The target was a DUF5615 domain-containing protein from the Terrabacteria group, possibly just one domain of it. Its site combined helices and loops from near both ends of the chain with a short stretch in between, and the binder was an antibody Fv.

Target sequence: MTRDNHEFTALYIKLYFDEDVSRKIMVNLRNRGYNVLHACEAEMLEKEDHEQLEFAIGQGRTVVTHNRDDFKELHKQYLDSERGHYGIIIAKRRRDNEIVIAKLLDLLNKVTASEIKSQLRYL

Starting Fv: VH: QVQLVQSGAEVKKPGASVKVSCKASGYTSFIYVINWMRQAPGQGLEWMGWIMNRDGETTYADKFQGRVTFTLDTSISTAYMELSRLRSDDTAVYYCARARLGQPDLFQYWGQGTLVTVSS VL: DVVMTQSPLSLPVTLGQPASISCRSSQSLLHSNGVTYLHWYLQKPGQSPQLLIYLVSKRASGVPDRFSGSGSGTDFTLKISRVEAEDVGVYYCMQGLQVPATFGQGTKLEIK

Modelled complex:
Amino acid sequence: MTRDNHEFTALYIKLYFDEDVSRKIMVNLRNRGYNVLHACEAEMLEKEDHEQLEFAIGQGRTVVTHNRDDFKELHKQYLDSERGHYGIIIAKRRRDNEIVIAKLLDLLNKVTASEIKSQLRYL
Amino acid sequence: QVQLVQSGAEVKKPGASVKVSCKASGYTSFIYVINWMRQAPGQGLEWMGWIMNRDGETTYADKFQGRVTFTLDTSISTAYMELSRLRSDDTAVYYCARARLGQPDLFQYWGQGTLVTVSS
Amino acid sequence: DVVMTQSPLSLPVTLGQPASISCRSSQSLLHSNGVTYLHWYLQKPGQSPQLLIYLVSKRASGVPDRFSGSGSGTDFTLKISRVEAEDVGVYYCMQGLQVPATFGQGTKLEIK
Repeated sequence: MTRDNHEFTALYIKLYFDEDVSRKIMVNLRNRGYNVLHACEAEMLEKEDHEQLEFAIGQGRTVVTHNRDDFKELHKQYLDSERGHYGIIIAKRRRDNEIVIAKLLDLLNKVTASEIKSQLRYL
Repeated sequence: QVQLVQSGAEVKKPGASVKVSCKASGYTSFIYVINWMRQAPGQGLEWMGWIMNRDGETTYADKFQGRVTFTLDTSISTAYMELSRLRSDDTAVYYCARARLGQPDLFQYWGQGTLVTVSS
Repeated sequence: DVVMTQSPLSLPVTLGQPASISCRSSQSLLHSNGVTYLHWYLQKPGQSPQLLIYLVSKRASGVPDRFSGSGSGTDFTLKISRVEAEDVGVYYCMQGLQVPATFGQGTKLEIK
């Protein structure tokens, strides 16, 4: 398919943070101009992990989560059923948000939206 | 600091083609986007499109679709813009500018410009 | 295409005095992600354009704090608190939301 997205933001990974990822990380990236959405803004708080992933898929967004086991299992289930997604990033929970921010910025500038499709990445 | 050095001025006749080069100094592991703009004499800036260094993916402004081609030679860190079927109103200074993938609309580094004159 | 309209197009200013440049877009530059994709460039005489202000109000590296940007939606302003000789040139606003990227007509700032 030829590209049919007419926005500059479509060139890079668009993120969706589930409820357990700090809003401060989202705000930092957004202040830098990155396309980021948080579960609290999408009225997705208290939704199950599969619902979070389905919402991200509907938005063309890569999920960022601290919930390793559940999203690892969801990833496997989606691949086994030949259902794609726009990427899942499992970020280690850290005391310092700056570490997670730095790792996300590095990834956003080294990995394309196309390259992360249906992938599971650890930070 | 990144420097972008463009090829020298060109004089062309209507109907010809021109190929402008844009060579970047320094190496980076980041993916970047080379944007091309032009500026007719006494006029403002006009965006022509971009090319991404990872895979050569391009987007052209509709106005130039079918006449412009962007290419890369990553081995020498050089981007090229070729504009065909030149007309007199293609006379302009052509600029390349580099942006990082994560901020593709922020043209942080610009080449010095290449004057292309189209006259009969 | 998004049309960017600048005012004034010519701006003679006395050294040390403030200057203000307006930029209006034909549609909102606010993305649903909460970011407004409006940038300012300066083209000094005989030079390539250089990034001055990005995302409405953020100064690019090396840009003095006498430059400030403001605005929202479709209306934006670039201000220089005290104009210096080195500020002479043409100022362009640009929207980076939609393809094709589009620039305003430019505002030529001159010392009178």

H: and L: mark the antibody's heavy and light chains, target residues carry no prefix, and numbering is sequential along each chain. All structures and binding effects here were predicted by computer, and none was measured at the bench.

In the starting model, both chains surrounded Phe8, while the heavy chain covered Leu11 and Tyr12 and reached Asn109 through Thr112. The light chain made backbone hydrogen bonds with His6 and Phe8.

## Mutant 1: H:Gly102His

H:Gly102His ranked far better than the start. This CDR-H3 glycine had only grazed Tyr12, Tyr34 and Asn109, whereas histidine packed against Tyr34. Placing a ring beside that aromatic side chain apparently outweighed the losses elsewhere, which included hydrogen bonds from H:Gln103 to the Arg32 backbone and from the L:Asn33 backbone to Arg30. The mutant became the incumbent, the design against which further edits were made and judged.

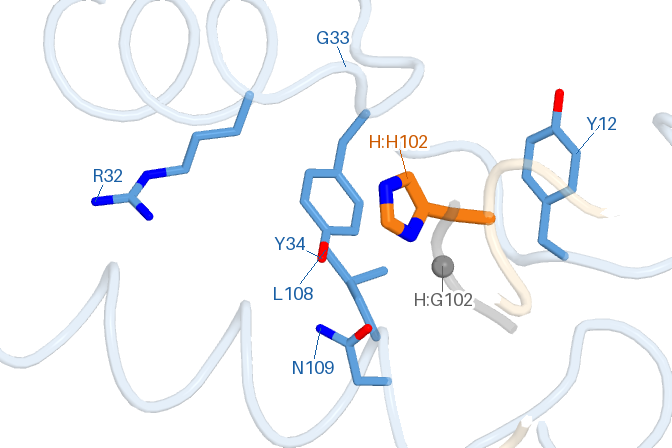
H:Gly102His near Tyr12, Tyr34 and Asn109, with the old residue gray, the new one orange and target residues blue. Throughout, dashed lines are the polar contacts of just the one model drawn; some don't hold up in repeat predictions, and the text doesn't count them.

## Mutant 2: H:Pro104Leu

H:Pro104Leu was predicted to weaken binding greatly, and the incumbent stayed. The CDR-H3 proline had rested against Phe8, Leu11 and Tyr12; with leucine, the complex could not be modelled reliably. Both residues are hydrophobic, so proline's compact shape or its restraint on the backbone probably mattered.

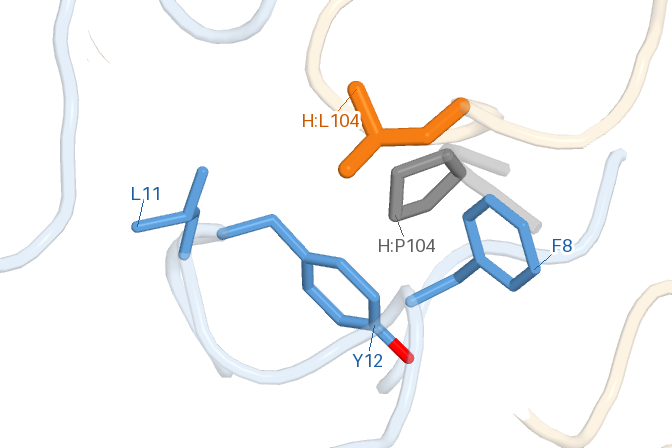
H:Pro104Leu beside Phe8, Leu11 and Tyr12.

## Mutant 3: H:Ile31Met

In CDR-H1, H:Ile31Met ranked far worse and was dropped. Isoleucine had lain against Lys110 and Val111 while its backbone hydrogen-bonded to that of Asn109. The mutant gave no trustworthy pose, so I can only suggest that flexible methionine supported this arrangement less well than a beta-branched side chain.

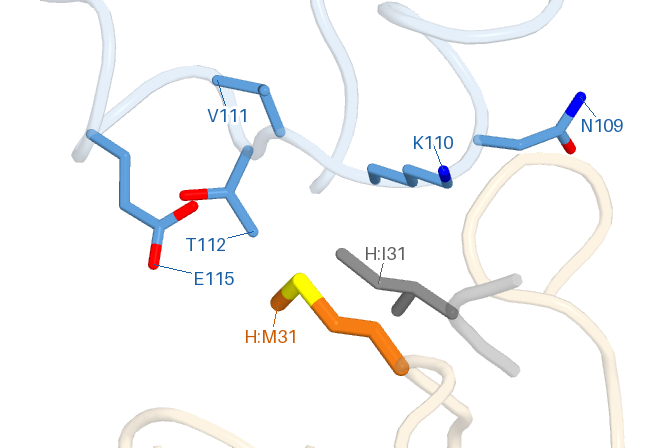
H:Ile31Met with Asn109, Lys110 and Val111.

## Mutant 4: L:Gly96Val

The CDR-L3 edit L:Gly96Val ranked far worse than the incumbent and was not kept. Glycine had just brushed Phe8, and with valine the antibody's placement became uncertain. A residue that contributes little contact may still matter by leaving room, or by permitting a backbone conformation that valine resists.

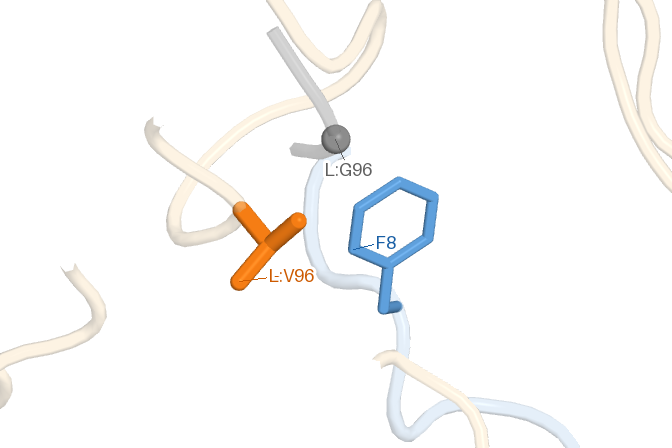
L:Gly96Val next to Phe8.

## Mutant 5: H:Ile31Trp

H:Ile31Trp was predicted to weaken binding sharply, so isoleucine remained. No dependable model emerged to show what became of the Asn109 hydrogen bond or the packing against Lys110 and Val111. The large indole may have fitted poorly where the two backbones approached so closely.

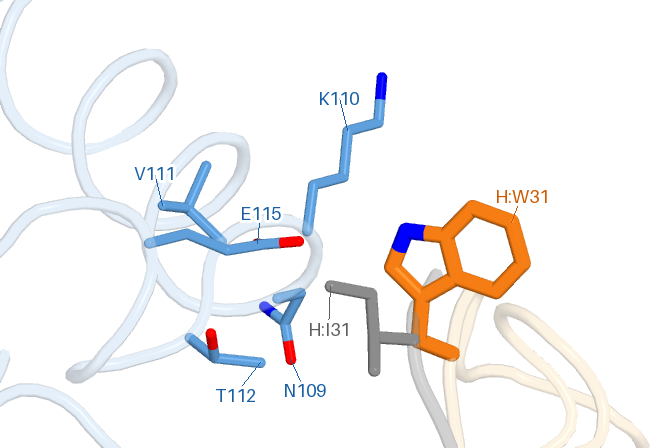
H:Ile31Trp alongside Asn109 through Thr112.

## Mutant 6: L:Ala101Phe

With L:Ala101Phe, in CDR-L3, the design ranked far worse, and the incumbent held. Both side chains contacted Phe8, but the antibody shifted: H:Trp50 replaced H:Trp47 against Phe8, and packing on Thr112 by H:Leu101 and on Glu115 by H:Arg54 disappeared. The space around Phe8 seemed too tight for an extra ring.

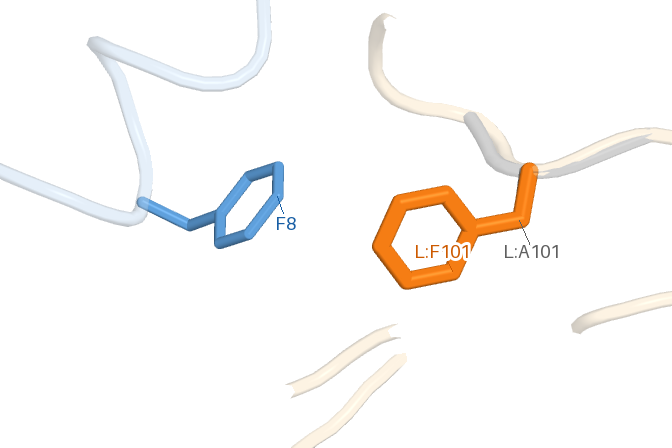
L:Ala101Phe at Phe8, with the old binder laid onto the new pose.

## Mutant 7: H:Glu57Tyr

H:Glu57Tyr was predicted to strengthen binding and joined H:His102 in the incumbent. The CDR-H2 glutamate had lacked a stable partner, while tyrosine reached Met1 and Leu11, nonpolar side chains that plausibly suited a ring better than a carboxylate. H:His102 also gained contacts with Tyr12 and Ile13 and a hydrogen bond to the Leu108 backbone, although H:Met52 and H:Leu101 left Thr112. Some of the benefit may therefore have been indirect.

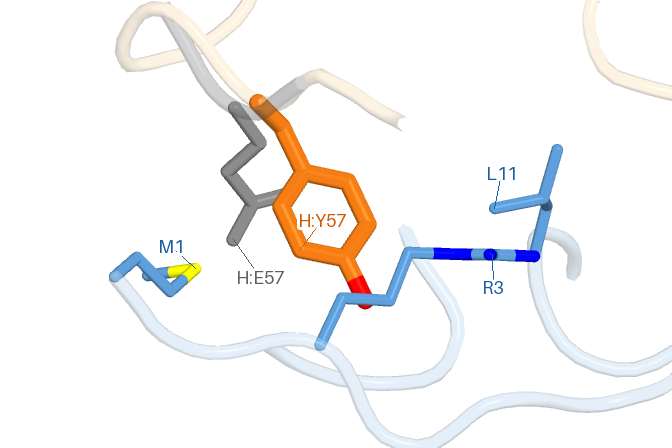
H:Glu57Tyr with Met1, Arg3 and Leu11.

## Mutant 8: H:Arg54Asn

H:Arg54Asn ranked about the same as the incumbent and was not carried forward. The CDR-H2 arginine had made a salt bridge with Glu115 and a hydrogen bond to the Lys110 backbone. Asparagine instead hydrogen-bonded to Glu115, while H:Leu101 regained Thr112 and H:His102 lost Ile13 and Leu108. A neutral polar partner for Glu115 appeared sufficient.

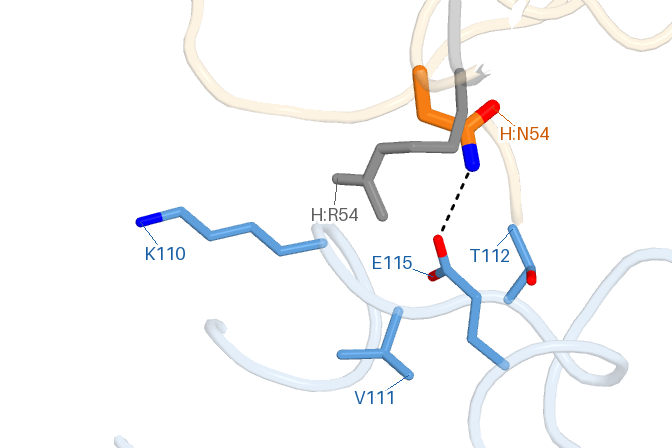
H:Arg54Asn near Lys110 and Glu115.

## Mutant 9: H:Asn35Asp

Predicted binding weakened greatly with H:Asn35Asp, which was discarded. The CDR-H1 asparagine had made only glancing contact with Phe8, and the mutant could not be placed with confidence. That contact hardly explains the result, though a charge in a sheltered position could be costly even with little change in shape.

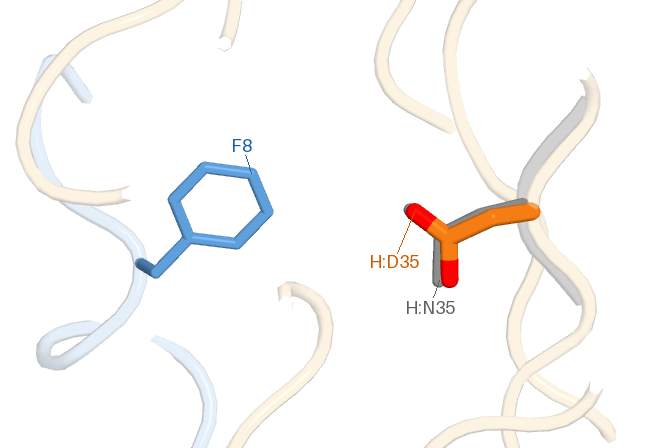
H:Asn35Asp near Phe8, with the mutant laid onto the earlier design's pose.

## Mutant 10: H:Val33Leu

H:Val33Leu, also in CDR-H1, ranked better and became the incumbent. Valine had made no consistent contact with the target, and the longer leucine just reached Leu11. It may have filled a small hydrophobic gap, but so light a touch does not fully account for the gain.

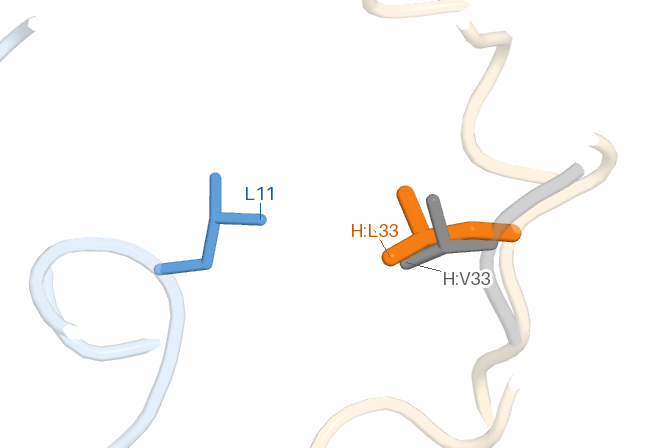
H:Val33Leu beside Leu11.

## Mutant 11: H:Ile31Leu

H:Ile31Leu ranked far worse, leaving the incumbent in place. Leucine retained the backbone bond to Asn109 and the contacts with Lys110 and Val111, adding packing against Asn109 and Thr112. However, the pose moved, separating H:Arg100 from Tyr34, H:His102 from Ile13 and H:Pro104 from Leu11. Together with methionine and tryptophan, this suggested that isoleucine's particular shape helped seat the whole antibody.

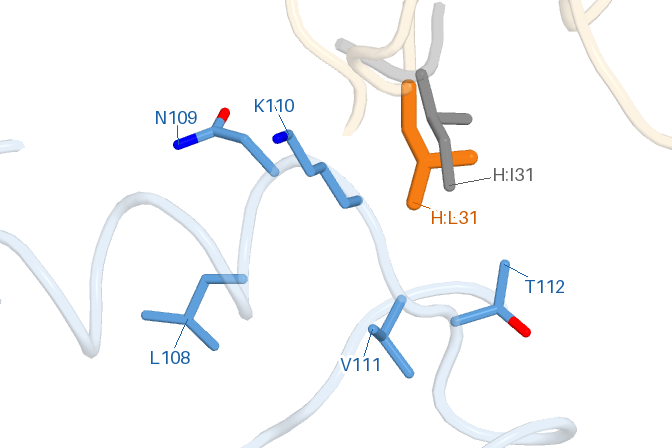
H:Ile31Leu along Leu108 through Thr112.

## Mutant 12: H:Phe30Arg

H:Phe30Arg was predicted to weaken binding and was set aside. The CDR-H1 phenylalanine had covered Asn109 and Lys110, but arginine held only Asn109. An aromatic face can lie along lysine's hydrocarbon stem, a role that a flexible, like-charged side chain probably filled less well.

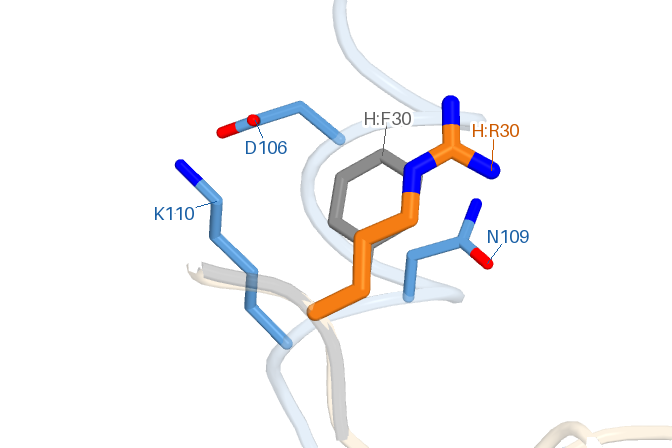
H:Phe30Arg with Asp106, Asn109 and Lys110.

## Mutant 13: H:Pro104Val

The H:Pro104Val mutant ranked far worse, so proline was retained. Of proline's partners, Phe8, Leu11 and Tyr12, valine kept only Phe8. In the altered pose, H:Asp105 left Phe8, and L:His31 exchanged its hydrogen bonds to Glu7 and Thr9 for one to Asp4. As with leucine, hydrophobicity seemed no substitute for proline's geometry.

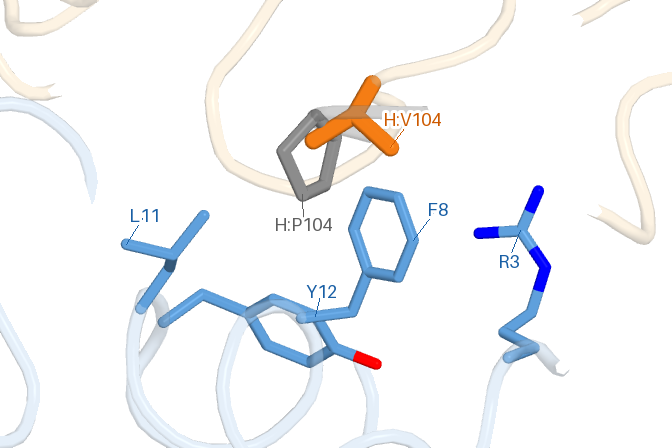
H:Pro104Val near Phe8, Leu11 and Tyr12.

## Mutant 14: L:Gln98Asn

L:Gln98Asn left predicted binding essentially unchanged, and the incumbent stood. Either residue at this CDR-L3 position merely skimmed His6, Glu7 and Phe8, so shortening the side chain while keeping its amide presumably sacrificed little.

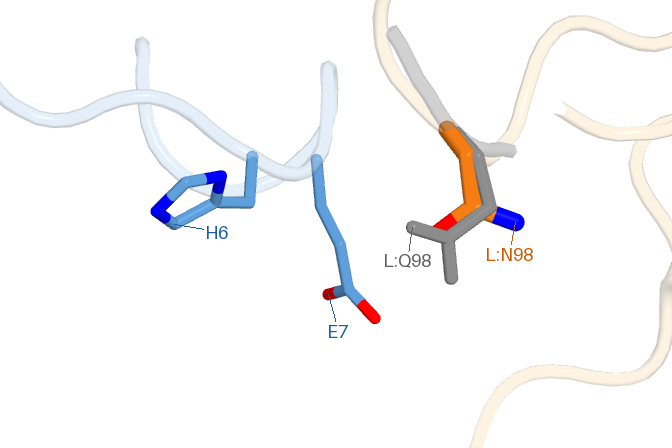
L:Gln98Asn beside His6 and Glu7.

## Mutant 15: H:Phe30Ile

H:Phe30Ile ranked worse and was not adopted. Like arginine, isoleucine preserved phenylalanine's contact with Asn109 and lost the one with Lys110. Charge repulsion could not explain both results, which pointed instead to the breadth of the aromatic ring.

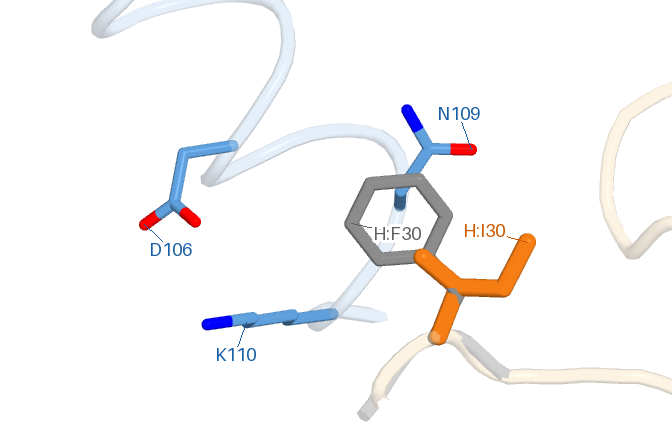
H:Phe30Ile near Asp106, Asn109 and Lys110.

## Mutant 16: L:Gly96Val

Repeated on the incumbent that now carried H:Tyr57 and H:Leu33, L:Gly96Val again ranked far worse and was dropped. Valine packed against Phe8 where glycine had scarcely reached it, but the antibody moved, H:Arg100 lost its hydrogen bond to Tyr34, and H:Leu101 came away from Leu11 and Tyr12. The added bulk seemed to pry CDR-H3 from these partners.

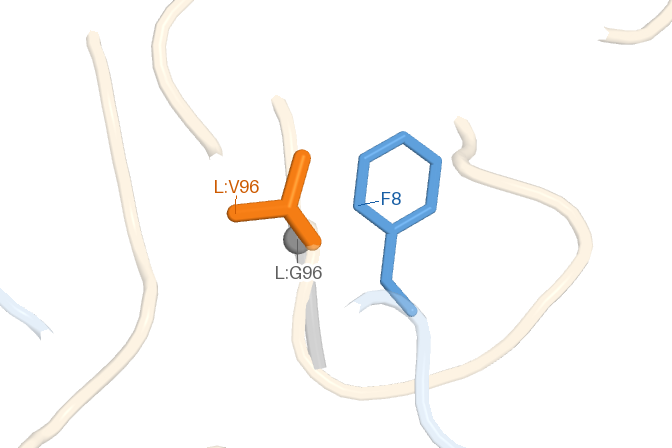
L:Gly96Val at Phe8, with the old binder laid onto the new pose.

## The design and its site

The best design overall combined H:Gly102His, H:Glu57Tyr and H:Val33Leu. It ranked far better than the start, and its interface was predicted with confidence.

Final Fv: VH: QVQLVQSGAEVKKPGASVKVSCKASGYTSFIYLINWMRQAPGQGLEWMGWIMNRDGYTTYADKFQGRVTFTLDTSISTAYMELSRLRSDDTAVYYCARARLHQPDLFQYWGQGTLVTVSS VL: DVVMTQSPLSLPVTLGQPASISCRSSQSLLHSNGVTYLHWYLQKPGQSPQLLIYLVSKRASGVPDRFSGSGSGTDFTLKISRVEAEDVGVYYCMQGLQVPATFGQGTKLEIK

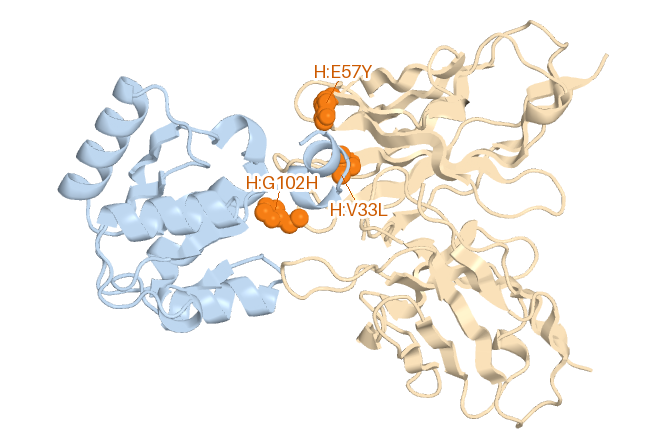
The whole final complex, with the target pale blue, the binder pale orange and side chains that differ from the start as orange spheres.

In this model, Phe8 lay among H:Trp50, H:Pro104, H:Asp105, L:Val99 and L:Ala101. Backbone hydrogen bonds tied L:Val99 to His6, L:Leu97 to Phe8 and H:Ile31 to Asn109, while H:His102 linked Tyr12, Ile13, Tyr34 and Leu108.

The predictions favored a histidine ring at H:102, the longer leucine at H:33 and tyrosine over glutamate at H:57, although that tyrosine's contacts did not persist in the final model. They also favored keeping an aromatic ring at H:30, isoleucine at H:31, proline at H:104 and neutral asparagine at H:35. Either arginine or asparagine served opposite Glu115 at H:54, and either amide at L:98. They argued against enlarging L:Gly96 or L:Ala101 beside Phe8, and against swapping hydrophobic shapes at H:31 and H:104, where even a modest change could disturb contacts across the interface.